Substitutions in a nanobody against the thioesterase PaaI

The target was the hydroxyphenylacetyl-CoA thioesterase PaaI from Candidatus Verstraetearchaeota.

Target sequence: MFRDEPYNDMQELLSKDRIASVFGIRMLECSPGKCRMEMVVDERMLNAYGSCHGSAIFALADVAFAVSCNSSGVKSVALSMNINYRRPVRGGDRLVAEAKEESGGSTTALYRIRITNSEGKLVALADGLAYRIRG

Starting nanobody, numbered sequentially like the target: QVQLVESGGGLVQAGGSLRLSCAASRSIAGVNYIGWYRQAPGKQRELVADITKDGRIYYADSVKGRFTIARDNAKNTAYLQMNSLKPEDTAVYYCNAYRQTGGSINLWGQGTQVTVSS

In silico complex, binder last:
């Protein structure tokens, strides 16, 4: 069933995100225009070379983006996302994504998503353009 | 169905201590995390502390050095010792148990109020 109402509780929004459930993505904290998310890389996320698949890293970035841009209570959707992968990740490693609004207006907002591993090293850097659906 | 029951909340003066308990009604095989979130009025829930099945522990920066999490696997219970409490720790504290894979399970307790007076 499609939903038109915005979410006010980001844990509720996240609980309805089936991709977040598949990847085991958890919210660590959230405030308007900012969130921190976590994913532990399991064996099913590994690519053929034994490192974390870029698609799993992107899923973490995309969910962090979705939570942060919806955290203000206005339904928001992605128009565009880009990601650059900077470091391979081993199975079992804990990834943290921090999504933060960099600039925004009434219609669109630009976010940066920074993903680090358990050693605090940069794994990926993404940006996302959100569209605010105001009615 | 598996239920999580929190206890140990209440009113305490700043600088005081409380110990929260979270008991599961039966074994939760395969959970990856058990721990605590908190929610202050008008804010989103934030992770306070958790412990993995292999014993790794996370603390939010705002509580490091003041809070200690432990789990008793035989009793399926997690504990949160909260020392040096501050008014900003005032919130509803929720127990959470989470399994990441295999059709993830995300269980929440009903919450217990912690109020720290200045």
């Amino acid at each position: 069933m499609f939903r038109d109402e915005p979410y006010n509780d980001m844990q509720e929004l996240l609980s309805k995100d089936r991709i977040a459930s598949v990847f085991g993505i958890r919210m660590l904290e959230c405030s308007p225009g900012k969130c921190r998310m976590e994913m532990v890389v399991d064996e099913r996320m590994l690519n053929a070379y034994g490192s974390c698949h870029g698609s799993a890293i992107f899923a973490l970035a995309d969910v962090a983006f979705a939570v942060s841009c919806n955290s203000s209570g206005v339904k928001s959707v992605a128009l565009s996302m880009n990601i650059n992968y900077r470091r391979p990740v081993r199975g079992g490693d804990r990834l943290v994504a921090e999504a933060k609004e960099e600039s925004g207006g009434s219609t669109t907002a630009l976010y940066r998503i920074r993903i680090t591993n358990s050693e605090g090293k940069l794994v990926a850097l993404a940006d996302g353009l959100a569209y605010r659906i105001r009615g | 169905q598996v239920q999580l029951v929190e206890s140990g909340g209440g009113l305490v003066q700043a600088g005081g201590s409380l110990r929260l308990s979270c008991a599961a009604s039966r074994s939760i095989a395969g959970v990856n995390y058990i721990g605590w979130y908190r929610q202050a009025p008008g804010k989103q829930r934030e992770l306070v502390a958790d412990i993995t099945k292999d014993g790794r522990i996370y603390y939010a920066d705002s509580v490091k050095g003041r809070f200690t999490i432990a789990r008793d696997n035989a009793k399926n219970t997690a504990y949160l010792q909260m020392n040096s409490l501050k008014p900003e720790d005032t919130a509803v504290y929720y127990c959470n148990a989470y399994r990441q894979t295999g059709g993830s399970i995300n269980l929440w307790g009903q919450g217990t109020q912690v109020t720290v007076s200045s």

All structures and binding outcomes described here were computed by structure prediction rather than measured.

1. Relative to the starting nanobody, Y33N+G102Q+S104L was predicted to strongly disfavor complex formation. Y33 in CDR1 had packed against target R26 and hydrogen-bonded to target E38. In CDR3, S104 had hydrogen-bonded to target S21, while G102 had no steady partner. The variant found no reliable pose, perhaps because asparagine lacks the ring and leucine the hydroxyl.

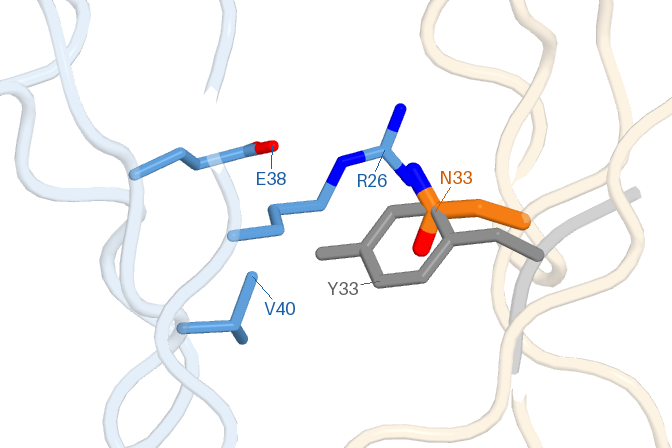
Y33N near target R26, E38 and V40, with the old side chain gray, the new one orange and target residues blue. Only one of the repeated predictions is pictured each time, with dashes for its possible hydrogen bonds; the text follows the consensus of the predictions, so the two can differ.

2. The R56K+Y58D design was compared with the running best, and its predicted binding was judged far worse. Both positions lie in CDR2, where R56 had only grazed target G92 and Y58 had rested on target R94. No dependable complex emerged. Aspartate might have suited the arginine, but it removed a broad ring and may have brought negative charge near target E38.

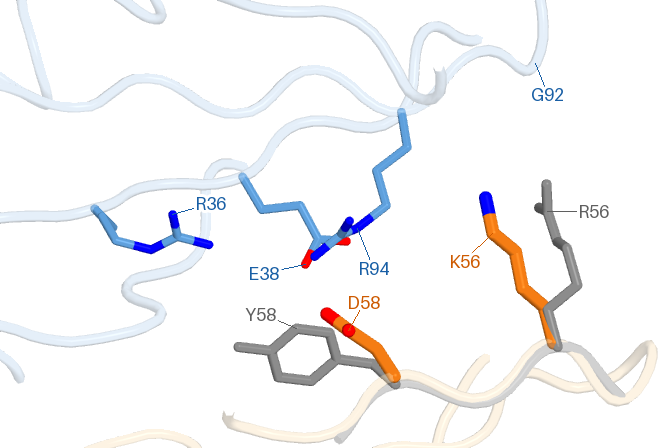
R56K+Y58D laid onto the earlier design's pose, with target R36, E38, G92 and R94.

3. Set against the running best, Y33H+G102S was expected to bind about the same, and it was not kept. H33 still packed on target R26 but lost the hydrogen bond to target E38, and S102 merely brushed target R44. This suggested that the ring at position 33 mattered more than the hydroxyl.

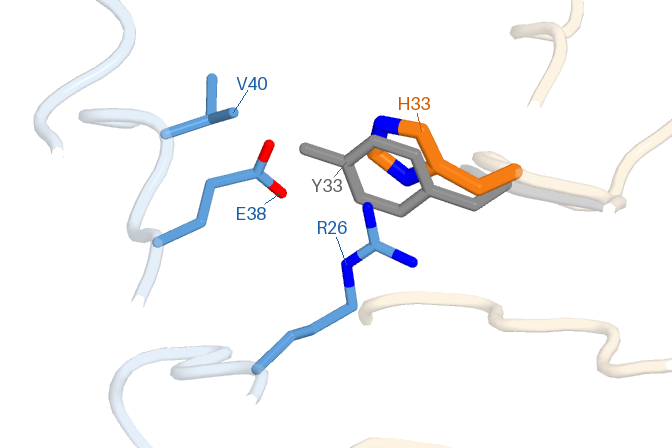
Y33H beside target R26, E38 and V40.

4. When introduced into the binder, Y33N+Y58W+Y98Q severely impaired predicted binding. Y33 and the CDR3 residue Y98 had both lain against target R26, with Y98 also covering target G24, and Y58 had met target R94. The variant could not be placed with confidence. Stripping both rings from R26 was a plausible cause, although the bulkier tryptophan may have contributed.

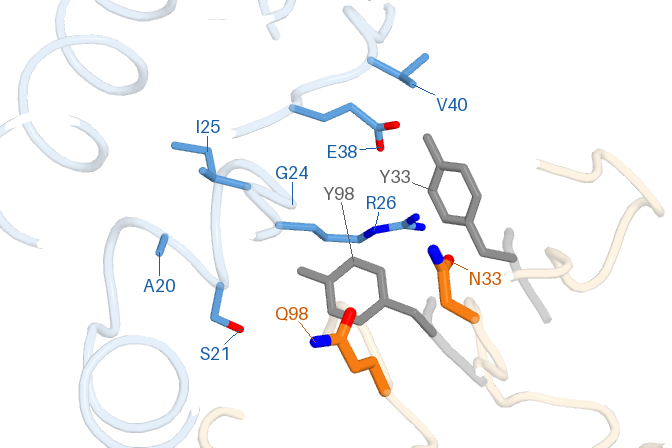
Y98Q and Y33N with target A20, S21, G24, I25, R26, E38 and V40.

5. With R56L+Q100I+S104D, predicted affinity worsened sharply. Q100 in CDR3 had packed on target G24 and V40 and hydrogen-bonded to the V40 backbone, a bond that an isoleucine side chain cannot make. The other substitutions removed the charge of R56 and placed an acid where S104 had met target S21. No clear pose remained to separate these effects.

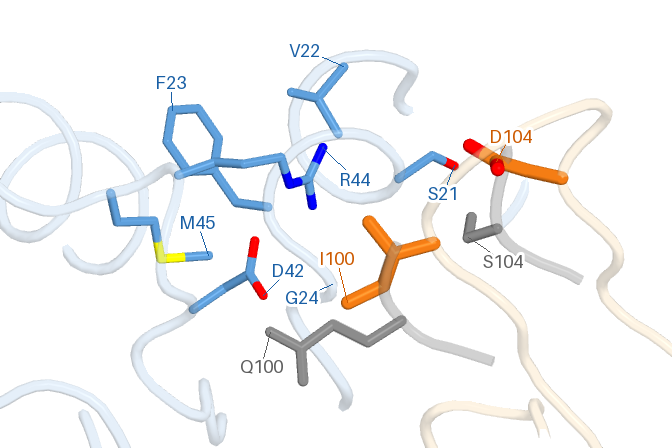
Q100I and S104D with target S21, V22, F23, G24, D42, R44 and M45.

6. The effect of D50Y+R56K was to reduce predicted binding greatly. D50 in CDR2 had formed a salt bridge with target R26, which a neutral, bulky tyrosine could not reproduce. That loss seemed a likelier reason for the lack of a credible pose than the conservative change at the peripheral position 56, though neither was tested alone.

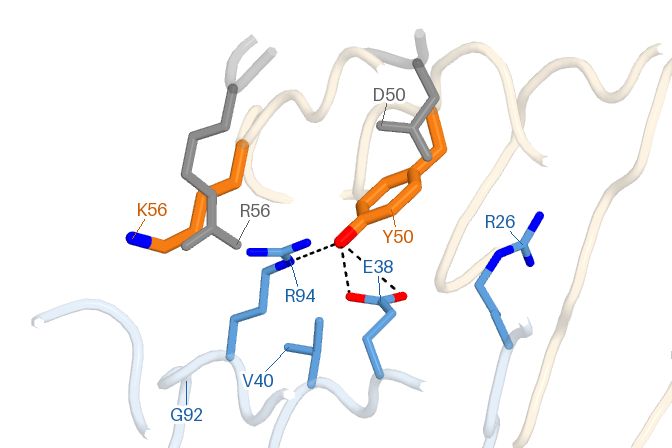
D50Y and R56K with target R26, E38, V40, G92 and R94.

7. Relative to the running best, R56H+Q100L appeared in the model to strongly disfavor the complex, which had no settled pose. Leucine, like isoleucine, could not replace the hydrogen bond from Q100 to target V40. However, every design altering R56 had also fared badly, so that arginine may have mattered more than its faint contact with target G92 implied.

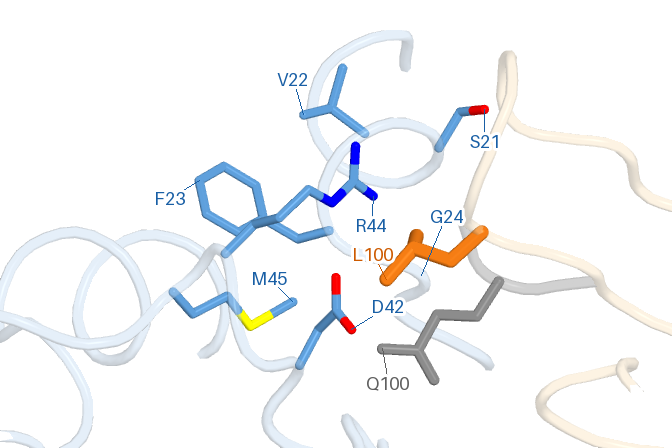
Q100L among target S21, V22, F23, G24, D42, R44 and M45.

8. The Y58Q+G102D design was compared with the running best, and its predicted binding was judged far better. Where Y58 had only packed on target R94, Q58 hydrogen-bonded to both R94 and target E38, as an amide can donate to an acid while accepting from a base. D102 gave a previously idle position a salt bridge with target R44, and binder framework residue R45 gained another with target D9. Either substitution could have driven the gain, and both were carried forward.

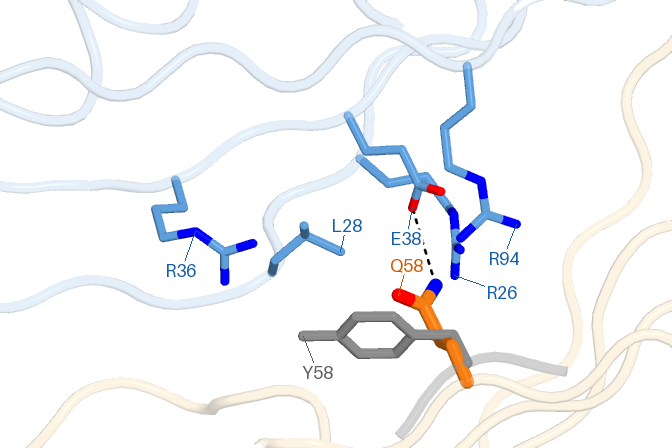
Y58Q with target R26, L28, R36, E38 and R94.

9. Set against the new running best, Q58Y+Y98Q was expected to bind far more weakly. Restoring tyrosine removed the amide that linked target E38 and R94, while Y98Q took away the ring lying over target G24 and R26. No reliable pose was found. Because Y58 had supported a complex in the starting nanobody, suspicion also fell on the loss of Y98.

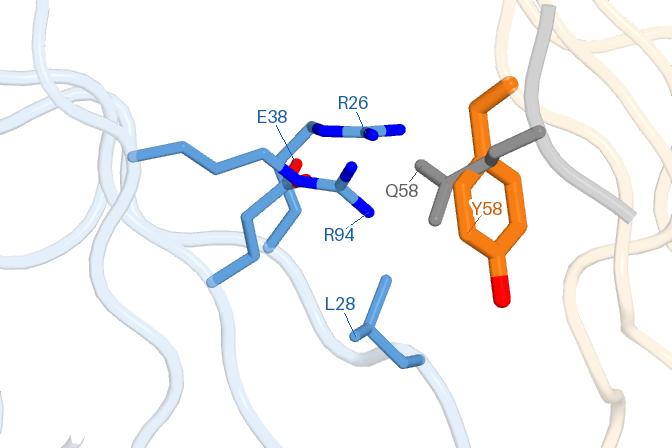
Q58Y with target R26, L28, E38 and R94.

10. When introduced into the binder, Y33K+D102F+S104N markedly impaired predicted binding. K33 formed a salt bridge with target E38, but it gave up the packing on target R26 and put positive charge near both R26 and target R94. F102 packed on target R44 instead of pairing with its charge, and N104 kept only the hydrogen bond to the target S21 backbone. Binder N96 gained a bond to R26, while binder R45 lost target D9. Repulsion and lost contacts probably outweighed the gains.

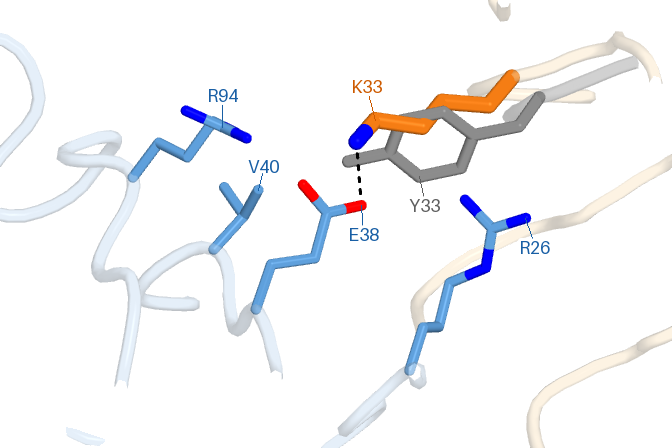
Y33K with target R26, E38, V40 and R94.

11. With Q58D+G103D, predicted affinity fell steeply, and the binder could not be positioned reliably. Unlike glutamine, aspartate could not donate a hydrogen bond to target E38 and might have repelled it. G103 in CDR3 had scarcely touched target S21, but replacing it may have strained the loop and added a charge next to D102.

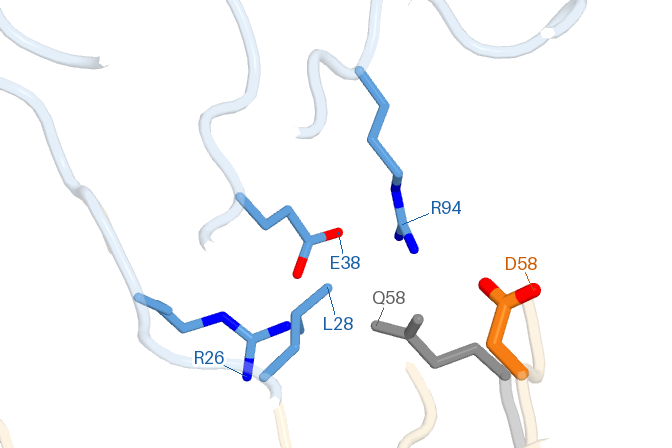
Q58D laid onto the earlier design's pose, with target R26, L28, E38 and R94.

12. The effect of Q58Y+D102K+N106D was a large reduction in predicted binding. Y58 packed on target L28 and R94 in place of the glutamine's hydrogen bonds. K102, now sharing the charge of target R44, made no steady contact, and D106 in CDR3 only grazed target Q11. Binder R45 lost its salt bridge and Y98 left target R26. New hydrogen bonds from binder R56 to target G92, and from Y98 and S104 to target S21, apparently did not compensate.

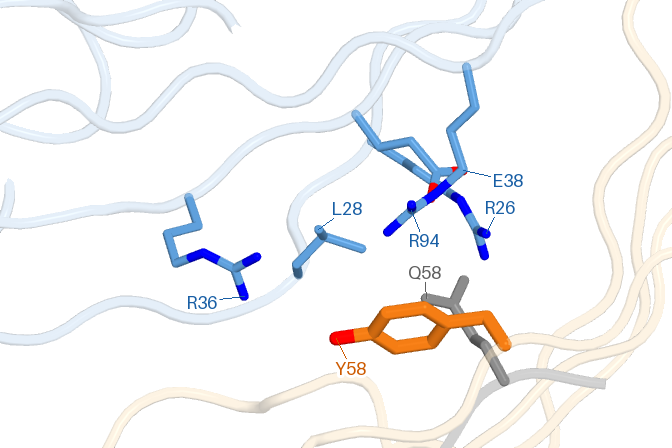
Q58Y with target R26, L28, R36, E38 and R94.

13. Relative to the running best, Q100Y+S104Y was predicted to favor complex formation. Q100 had by then been touching target G24 and hydrogen-bonding to target D42, whereas Y100 packed on target F23 and G24. Y104 lay against target S21 without the serine's hydrogen bond to its backbone. Broader ring contact on this stretch seemed to repay the lost polar bonds, and the pair entered the running best.

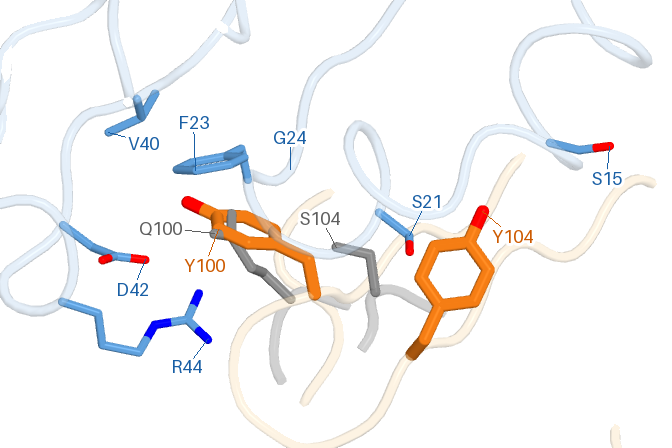
Q100Y and S104Y with target S15, S21, F23, G24, V40, D42 and R44.

14. The Y33F+D54G+N106S design was compared with the running best, and its predicted binding was judged better. F33 kept the packing on target R26 without a hydrogen bond to target E38, again suggesting that the hydroxyl was dispensable. G54 in CDR2 had no steady contact, like the aspartate before it, and S106 lost a faint one with target S15.

Elsewhere, Y100 moved from target F23 and G24 to pack on and hydrogen-bond with target R44, Y104 gained a backbone-to-backbone bond with target S21, and binder R45 lost target D9. The benefit may have come from these CDR3 adjustments, but it could not be traced to one substitution. All three were kept.

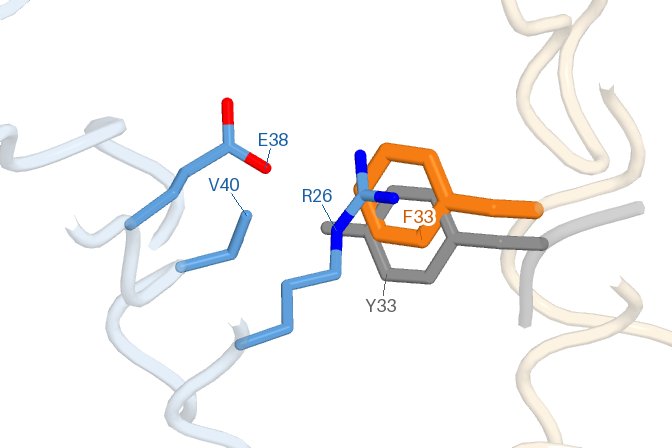
Y33F beside target R26, E38 and V40.

15. Set against the running best, I57P+D102G was expected to bind more weakly. Neither position had a steady target contact before or after, since D102 no longer held its salt bridge, so contacts did not explain the result. Proline may have distorted CDR2, or glycine may have loosened CDR3.

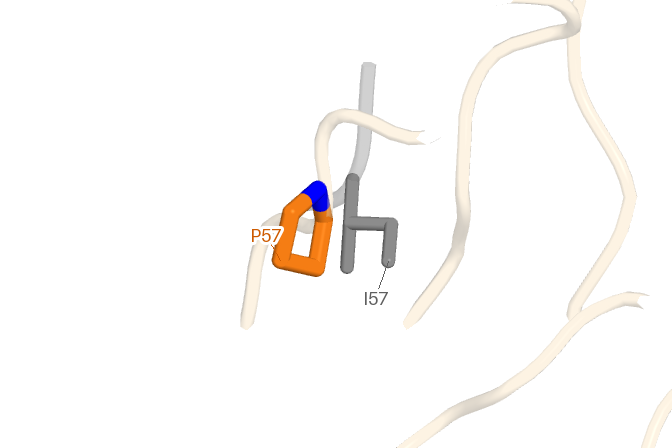
I57P, with no target residue close enough to be drawn.

16. When introduced into the binder, F33A+Y104H greatly impaired predicted binding. A33 hardly reached target R26, on which the phenylalanine had packed. In the running best, Y104 covered target S21, F23 and G24 and hydrogen-bonded to target D42. H104 kept that packing and bonded to the backbone of target S21, V22 and G24, but it missed D42, and Y100 lost its hold on target R44. Smaller side chains seemed to weaken both patches.

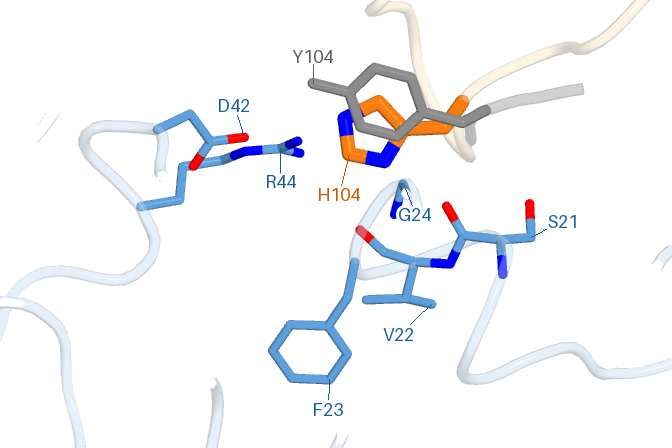
Y104H with target S21, V22, F23, G24, D42 and R44.

17. With Q58Y+Y104S, predicted affinity worsened drastically, and no trustworthy pose was obtained. The reversions removed both the amide bridging target E38 and R94 and the ring covering target S21, F23 and G24. Both original residues had been tolerated at the start, so the binder may have come to depend on their replacements as its other positions changed.

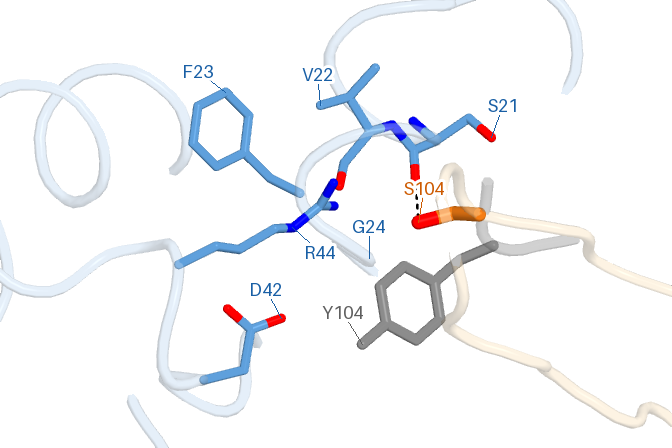
Y104S with target S21, V22, F23, G24, D42 and R44.

18. The effect of Y100H+Y104R was to reduce predicted binding substantially. H100 packed on target G24 rather than engaging target R44. R104 only brushed target S21 and formed no salt bridge with target D42, so a flexible cation seemed a poor replacement for the ring. Binder D50 also came close to the like charge of target E38.

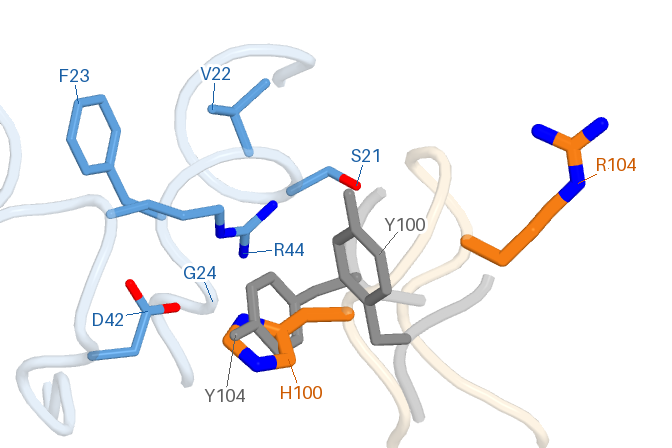
Y104R and Y100H, with the old binder laid onto the new pose, near target S21, V22, F23, G24, D42 and R44.

Design 14 was the best overall, carrying Y33F+D54G+Y58Q+Q100Y+G102D+S104Y+N106S. It had a confidently modelled interface and was predicted to bind far better than the starting nanobody.

Final sequence: QVQLVESGGGLVQAGGSLRLSCAASRSIAGVNFIGWYRQAPGKQRELVADITKGGRIQYADSVKGRFTIARDNAKNTAYLQMNSLKPEDTAVYYCNAYRYTDGYISLWGQGTQVTVSS

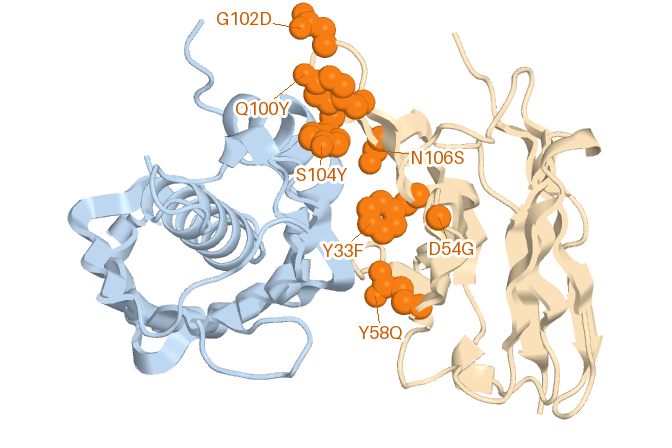
The whole final complex, with the target pale blue, the binder pale orange and the side chains that differ from the start as orange spheres.

The predictions favored a binder that surrounded target R26 with aromatic rings at positions 33 and 98 and an acid at position 50. They favored glutamine at 58, bridging target E38 and R94, and tyrosines at 100 and 104, the first against target R44 and the second over target S21, F23 and G24 and bonded to D42. Aspartate at 102 was also preferred, although its salt bridge did not persist. The binder framework, never varied, supplied the rest: Y37, E46 and L47 lay along target M27 to E29, Q44 met target N8, M10 and C30, and R45 and W108 packed on target Q11.

The predictions disfavored small or positively charged residues at 33, loss of D50 or Y98, an acid or a large ring at 58, aliphatic side chains at 100, and replacement of R56 or, once installed, either new tyrosine. Because every design combined substitutions, these preferences remained inferences about individual positions.